# Mutating a minibinder against a fungal reductase

A helix-borne tryptophan, the largest side chain at the site, sits near a strand rich in valine and isoleucine. Both belong to the target, NADPH-dependent 1-acyldihydroxyacetone phosphate reductase from Agaricomycetes incertae sedis. Every structure and binding verdict here comes from computation, not experiment.

Target sequence: MVTSPKVVLITGCSKGGIGFSLCEEFASQGCKVYATARKLESMEGFAHENIEQLKLDVTSDEDVHEVISTVIEREGRIDVVVNNAGAACMGPLIDISMDDIRRTYETNTFSIIRMAKAIIPYMAARKSGTIVNIGSVVGETPTPWSGVYASTKSAWSSSVRAL

Starting 80-residue minibinder: SRNLRARIEAGRLSPDQYYVTIDAEDDDGRRVRITLIAPRPILPEDVTAELDENDNLVVTLDPNAVSPDDIIIINIDIFI

The predicted pose of the binder on its target:
Amino acid sequence: MVTSPKVVLITGCSKGGIGFSLCEEFASQGCKVYATARKLESMEGFAHENIEQLKLDVTSDEDVHEVISTVIEREGRIDVVVNNAGAACMGPLIDISMDDIRRTYETNTFSIIRMAKAIIPYMAARKSGTIVNIGSVVGETPTPWSGVYASTKSAWSSSVRAL
Amino acid sequence: SRNLRARIEAGRLSPDQYYVTIDAEDDDGRRVRITLIAPRPILPEDVTAELDENDNLVVTLDPNAVSPDDIIIINIDIFI
Repeated sequence: MVTSPKVVLITGCSKGGIGFSLCEEFASQGCKVYATARKLESMEGFAHENIEQLKLDVTSDEDVHEVISTVIEREGRIDVVVNNAGAACMGPLIDISMDDIRRTYETNTFSIIRMAKAIIPYMAARKSGTIVNIGSVVGETPTPWSGVYASTKSAWSSSVRAL
Repeated sequence: SRNLRARIEAGRLSPDQYYVTIDAEDDDGRRVRITLIAPRPILPEDVTAELDENDNLVVTLDPNAVSPDDIIIINIDIFI
């Protein structure tokens, strides 16, 4: 019997990145995917018709609320949120300004908290959900999210893919 | 296709947060760390990590180790 597909919301889905590839993979597994990026034109070329595209600036409280509300209105659920949006700090450390470091932290850390706070009411109401946080490590420093908690579950027990 | 080396550790972050961390590296030096966080104890034997035929790292959590009502947080750290 066919059930409603899992609904997946993914941030940072510009072509050429991990988020774009994750959208293709979730879609190939039969999920309904909402791919998001700051600019819609950066997400051209998806091969699957079950990928919808939305504009999202993860540093904006209003954008996060609006996108999540839109997906909930359309689908009635969000089963998985993948926080992949991030700003890279590029270049030798001595050339990176403190403002660039702050912006990177705001994009990579605060946006994940902002997303979690926006989605938790819906996942808790359904008693179901999975939050996936994608990070990159320089010097083996883990991401700061081990303390973020949401109160429902993942049915996605079969795989996590690294590209 | 290629050998996978993985270290799997488990622990507790708080009274309601338990984790398993998989630190995996293949023969090409691709390395990833995956941390599963659950509201109930999960153990290294509840988790497997394998490369599939397309060289994707597949991490499986035994569905009996968790409840459908649990919220699972997955942190994925990709080493560059």

Initially, the binder's sixth strand pairs with that target strand. Binder Ile72, Ile74, Ile76 and Ile78 form a ladder of backbone hydrogen bonds with target Ile131, Asn133, Gly135 and Val137. All mutations are in the binder, and each mutant is made from and compared with the reference, the best design so far.

## Ile34Val + Asp77Val

Q: What happens when valines enter strands 3 and 6?

A: The modelled interaction is essentially unchanged, so the reference stays. Position 34 has no steady target contact either way. Asp77 only grazes target Gly135 and Val137, whereas Val77 rests against Val137, but binder Asn56 loses its contact with target Arg161. The gain and loss may offset each other.

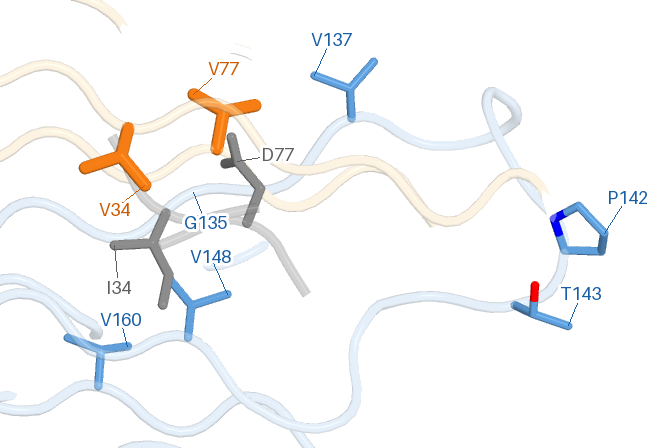
Ile34Val + Asp77Val near target Gly135, Val137 and Val148, with old side chains gray, new ones orange and target residues blue. In every panel, a dashed line is a polar contact in that particular model; the text follows the consensus of the predictions, so the two can differ.

## Ile72Gln + Ile73Asp

Q: How do two polar residues fare at the start of strand 6?

A: The modelled interaction gets far weaker. In the reference, Ile72 pairs its backbone with target Ile131, and Ile73 brushes target Ile131 and Asn133. The mutant cannot be placed reliably. Isoleucine favors strands and aspartate does not, so the pairing may be destabilized, though neither mutation is tested alone.

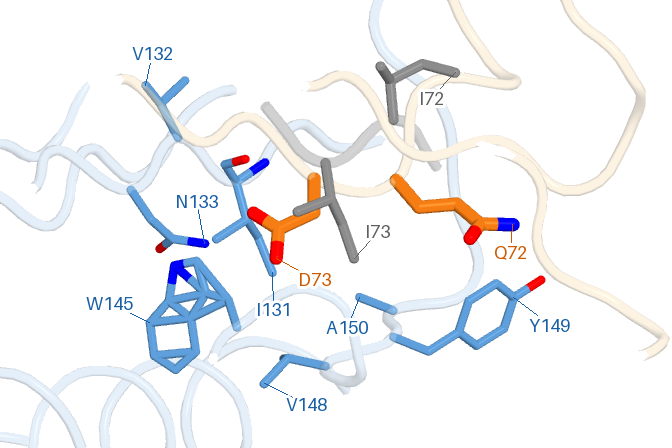
Ile72Gln + Ile73Asp, overlaid on the reference pose, near target Ile131, Val132 and Asn133.

## Arg33Thr + Asn56Ser

Q: What do small hydroxyl side chains do in strands 3 and 5?

A: They weaken the modelled interaction. Arg33 has no lasting target contact, Asn56 lies against target Arg161, and the mutant's placement is uncertain. The Arg161 contact disappears without penalty in the first mutant, so the contacts do not explain this result.

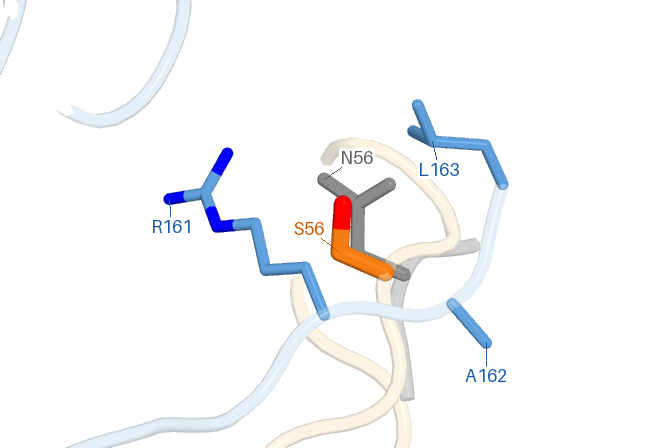
Asn56Ser, overlaid on the reference pose, beside target Arg161, Ala162 and Leu163.

## Leu43Glu + Asp77Leu + Ile80Gln

Q: What follows from changing one loop residue and two positions in strand 6?

A: The modelled interaction gets stronger, and this mutant becomes the reference. The binder shifts, and Leu77 packs against target Met90, Gly135, Ser136 and Val137, where aspartate made only glancing contact. Position 80 moves from target Ser136 to Pro142, while position 43 stays out of contact. Leucine plausibly suits this uncharged patch better than a carboxylate, which is costly to bury, but the credit belongs to the set.

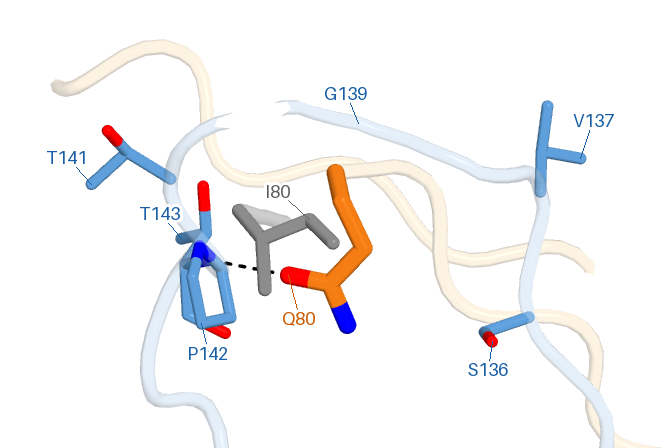
Ile80Gln among target Ser136, Val137, Gly139 and Pro142.

## Asp26Val + Asn56Arg

Q: Suppose strand 2 loses a negative charge and strand 5 gains a positive one?

A: A stronger modelled interaction results, and both mutations carry forward. Beforehand, Asp26 grazes target Trp145 and Asn56 leans on target Tyr149. In the shifted pose neither replacement has a steady partner, and binder Asp69 and Ile74 lose contact with target Lys127 and Ala150, respectively. These losses leave the gain unexplained.

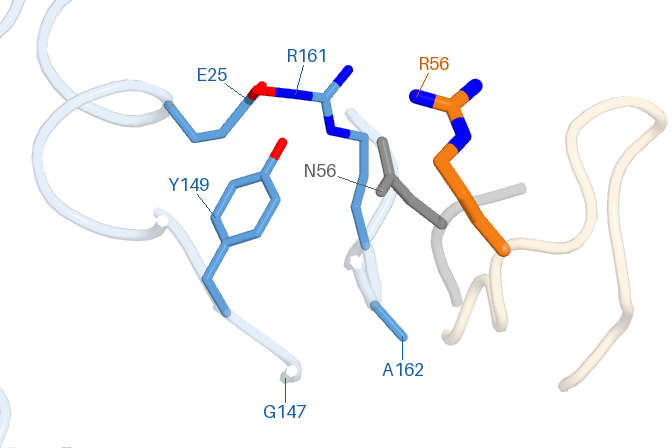
Asn56Arg with target Glu25, Tyr149 and Arg161.

## Leu77Asp + Gln80Ile

Q: What if positions 77 and 80 return to their starting residues?

A: The modelled interaction weakens. Leu77 covers target Gly135, Ser136 and Val137, but Asp77 keeps only Val137. Ile80 retains glutamine's backbone bonds to target Val137 and Gly139 and adds packing against Val138, while the shifted binder's Asp69 regains target Lys127. Leu77 and Gln80 therefore appear useful as a pair, perhaps through leucine's broader packing.

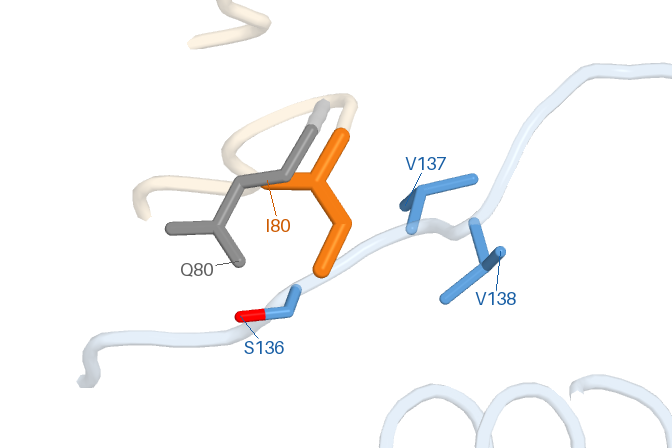
Gln80Ile near target Ser136, Val137 and Val138, with the old binder overlaid on the new pose.

## Leu61Asn + Ile71Leu

Q: How does the design respond to asparagine in strand 5 and leucine just before strand 6?

A: Its modelled interaction becomes much weaker, with no dependable pose. Reference Ile71 nestles against target Met123, Ala124 and Ser128, while Leu61 has no steady target contact. Leucine's different branching may fit that patch poorly, or asparagine may disturb the binder's own fold.

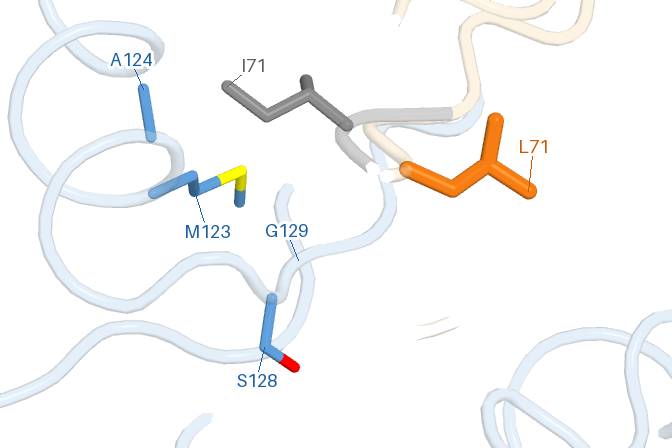
Ile71Leu beside target Met123, Ala124, Ser128 and Gly129.

## Pro68Trp + Asp69Glu

Q: What is the effect of enlarging two adjacent loop residues?

A: The modelled interaction strengthens, making this the reference. Pro68 offers a backbone hydrogen bond to target Ser128. After a shift, Trp68 instead lies against target Ala150, Ser151 and Thr152 and hydrogen-bonds to the Ser151 backbone. Position 69 touches the target only lightly in either form. Binder Ile71 exchanges its packing for a backbone bond to target Thr130. An indole can both pack and donate a hydrogen bond, which may contribute, although its effect is not isolated.

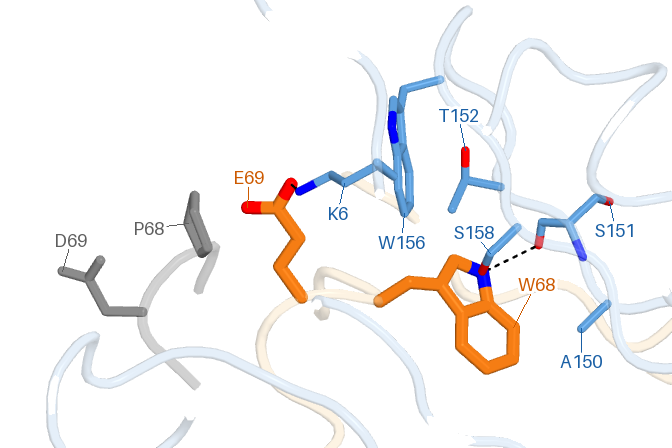
Pro68Trp + Asp69Glu near target Lys6, Ala150, Ser151, Thr152 and Trp156, with the old binder overlaid on the new pose.

## Trp68Pro + Leu77Ile

Q: What comes of restoring the loop proline while placing isoleucine at 77?

A: The pair makes the modelled interaction weaker. Pro68 loses tryptophan's contacts and merely skims target Lys127, and Ile77 only brushes target Gly135 and Val137, where leucine packs. In the shifted pose, binder Ile71 trades target Thr130 for Met123, and binder Ile72 gains a backbone bond to target Gly129. Reduced packing at either mutated position could be responsible.

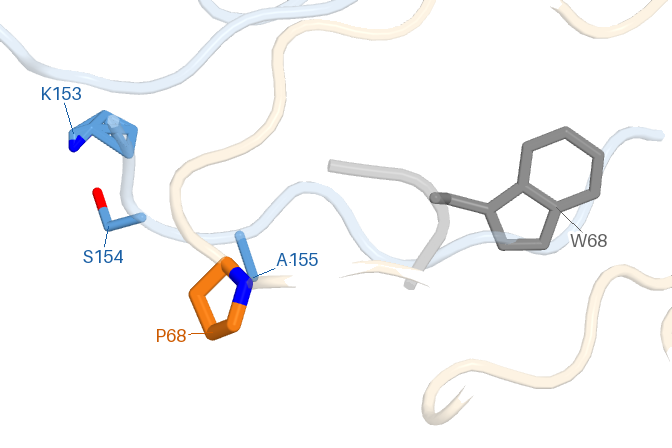
Trp68Pro near target Lys153, Ser154 and Ala155, with the old binder overlaid on the new pose.

## Val58Arg + Asn75Ile + Gln80Ile

Q: What happens with arginine in strand 5 and two more isoleucines in strand 6?

A: The modelled interaction weakens sharply, and no convincing pose emerges. In the reference, Val58 meets target Tyr149, Asn75 hydrogen-bonds to target Asn133, and Gln80 engages target Ser136 and Val137. Arginine may crowd the first contact, and isoleucine cannot form side-chain hydrogen bonds, but the three effects are inseparable here.

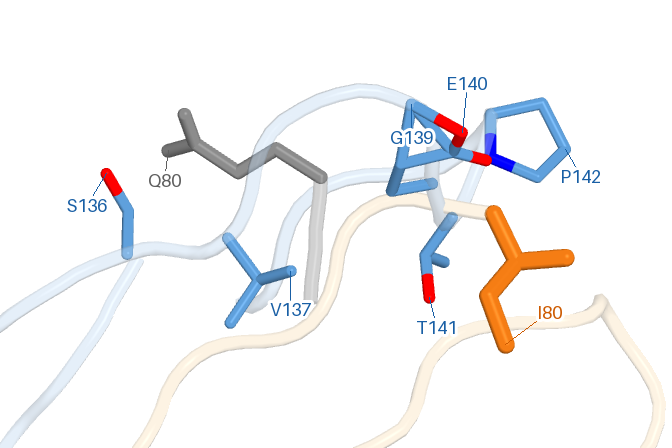
Gln80Ile, overlaid on the reference pose, near target Ser136, Val137 and Gly139.

## Pro63Lys

Q: What does exchanging a loop proline for lysine do?

A: It gives a weaker modelled interaction. Pro63 sits against target Lys153, whereas Lys63 finds no steady partner. The binder moves, gaining contacts with target Met123, Ser128 and Gly129 but losing the bond to Thr130. Repulsion between the lysines or a more flexible loop could explain the decline.

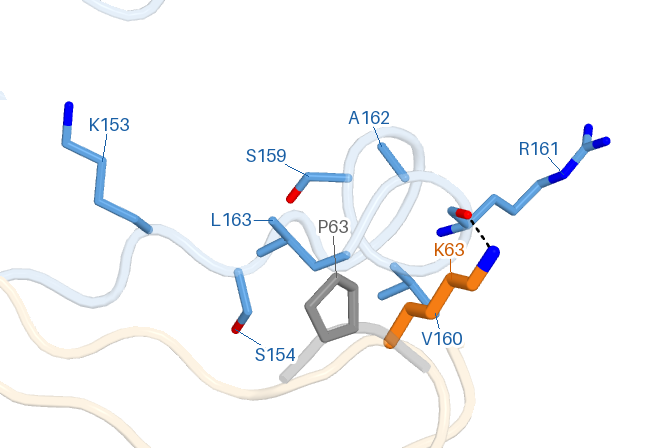
Pro63Lys with target Lys153, Ser154 and Arg161.

## Arg31Ile + Ile74Gln

Q: How does a nonpolar residue in strand 3 combine with a polar one in strand 6?

A: The modelled interaction is far weaker, and the pose is unresolved. Reference Arg31 makes a backbone hydrogen bond to target Trp145. Ile74 packs against target Thr130 and Val132 while pairing with Ile131 and Asn133. Glutamine may suit this rung of the ladder poorly, though Arg31Ile could also contribute.

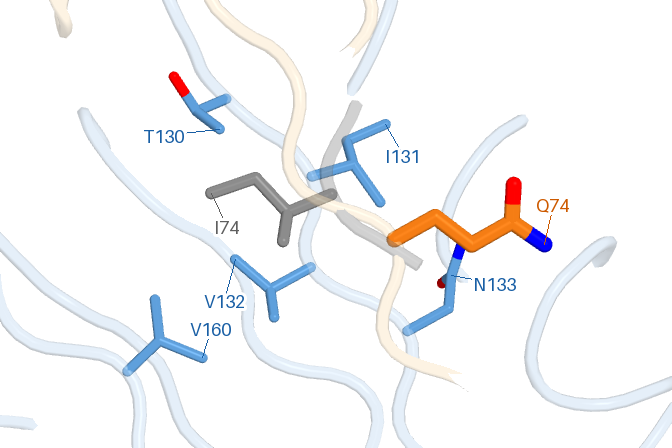
Ile74Gln, overlaid on the reference pose, beside target Thr130, Ile131, Val132 and Asn133.

## Leu57Tyr + Val59Asp

Q: What if strand 5 receives an aromatic ring and a carboxylate?

A: A much weaker modelled interaction follows, without a trustworthy pose. Leu57 and Val59 form a second backbone ladder with target Gly147, Tyr149 and Ser151, and Leu57 also packs against target Val148. Tyrosine may be too bulky there, or aspartate may unsettle the strand.

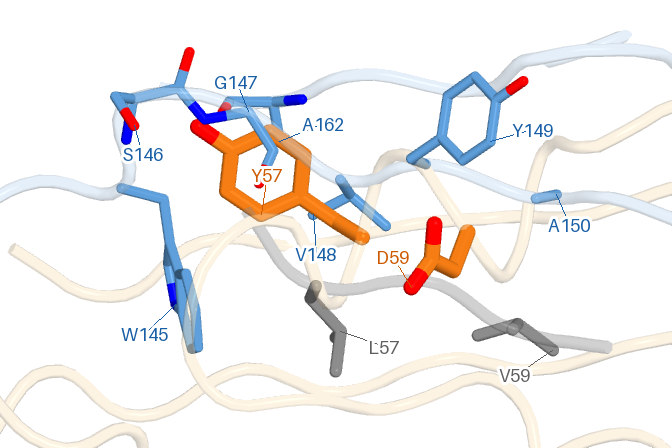
Leu57Tyr + Val59Asp, overlaid on the reference pose, near target Gly147, Val148 and Tyr149.

## Leu4Glu + Leu57Trp

Q: What results from replacing leucines in strands 1 and 5?

A: The modelled interaction gets far weaker, and the binder has no reliable placement. Reference Leu4 only grazes target Trp145, while Leu57 lies against target Val148. Both aromatic replacements at 57 accompany large losses, suggesting limited room. However, each comes with a new charge that could itself disrupt the binder.

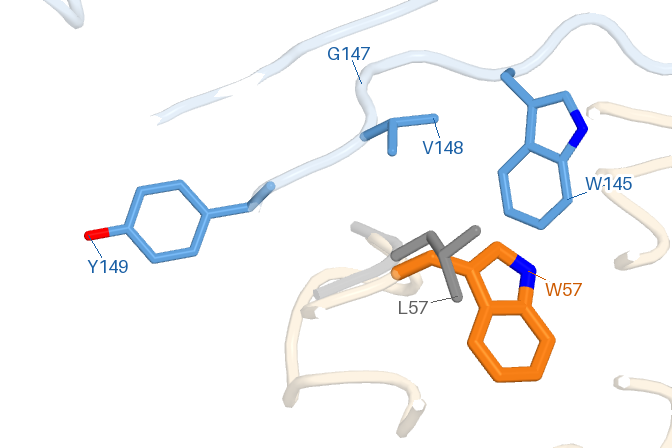
Leu57Trp, overlaid on the reference pose, near target Trp145, Gly147, Val148 and Tyr149.

## Val26Trp

Q: How does tryptophan fare in strand 2?

A: The modelled interaction grows stronger, and the mutation is kept. Val26 rests on target Trp145 in the current reference, yet Trp26 has no steady target contact once the pose shifts. The gain belongs to this mutation, but its contacts do not explain why.

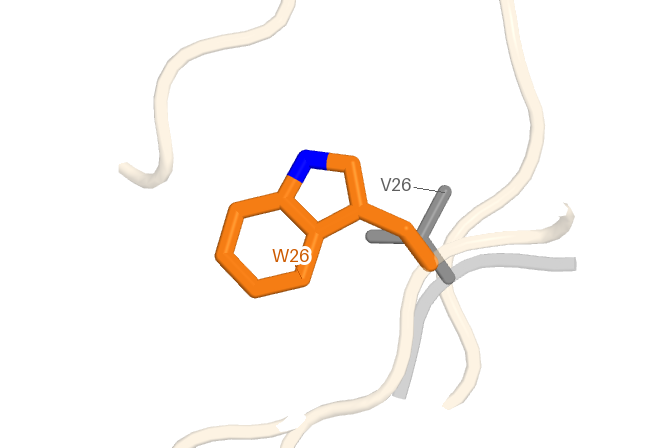
Val26Trp, with the old binder overlaid on the new pose and no target residue close enough to draw.

## What the predictions favor

The Val26Trp mutant is the best design overall: SRNLRARIEAGRLSPDQYYVTIDAEWDDGRRVRITLIAPRPIEPEDVTAELDENDRLVVTLDPNAVSWEDIIIINILIFQ

Relative to the start, it carries Asp26Trp + Leu43Glu + Asn56Arg + Pro68Trp + Asp69Glu + Asp77Leu + Ile80Gln. Its modelled interaction is far stronger, and its interface is confidently predicted.

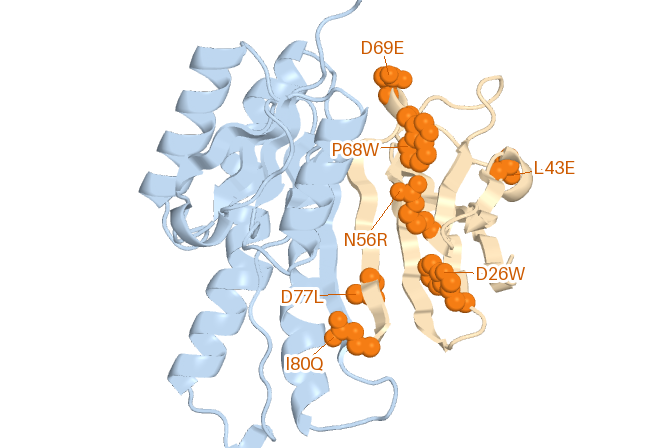
The final complex, with the target pale blue, the binder pale orange and side chains that differ from the start as orange spheres.

The predictions favor a binder whose residues 71 to 80 run along target Thr130 to Gly139, held by backbone hydrogen bonds. Strand-forming isoleucines at binder positions 72, 74, 76 and 78 carry this ladder, and Gln80 extends it. Nonpolar side chains supply most of the packing: Ile73 against target Trp156 and Val160, Ile74 against target Thr130 and Val132, and Leu77 and Phe79 against target Val137. Polar groups have specific partners. Binder Asn75 hydrogen-bonds to target Asn133 while resting on Trp156, and binder Arg56 forms a salt bridge with target Glu25 in the final pose.

The predictions also favor keeping binder Trp26 and Pro63 and, less certainly, Trp68. They argue against polar replacements at 72 to 74, aromatics at 57, and charged or polar residues at 58, 59 and 61, although those warnings all come from combined mutations.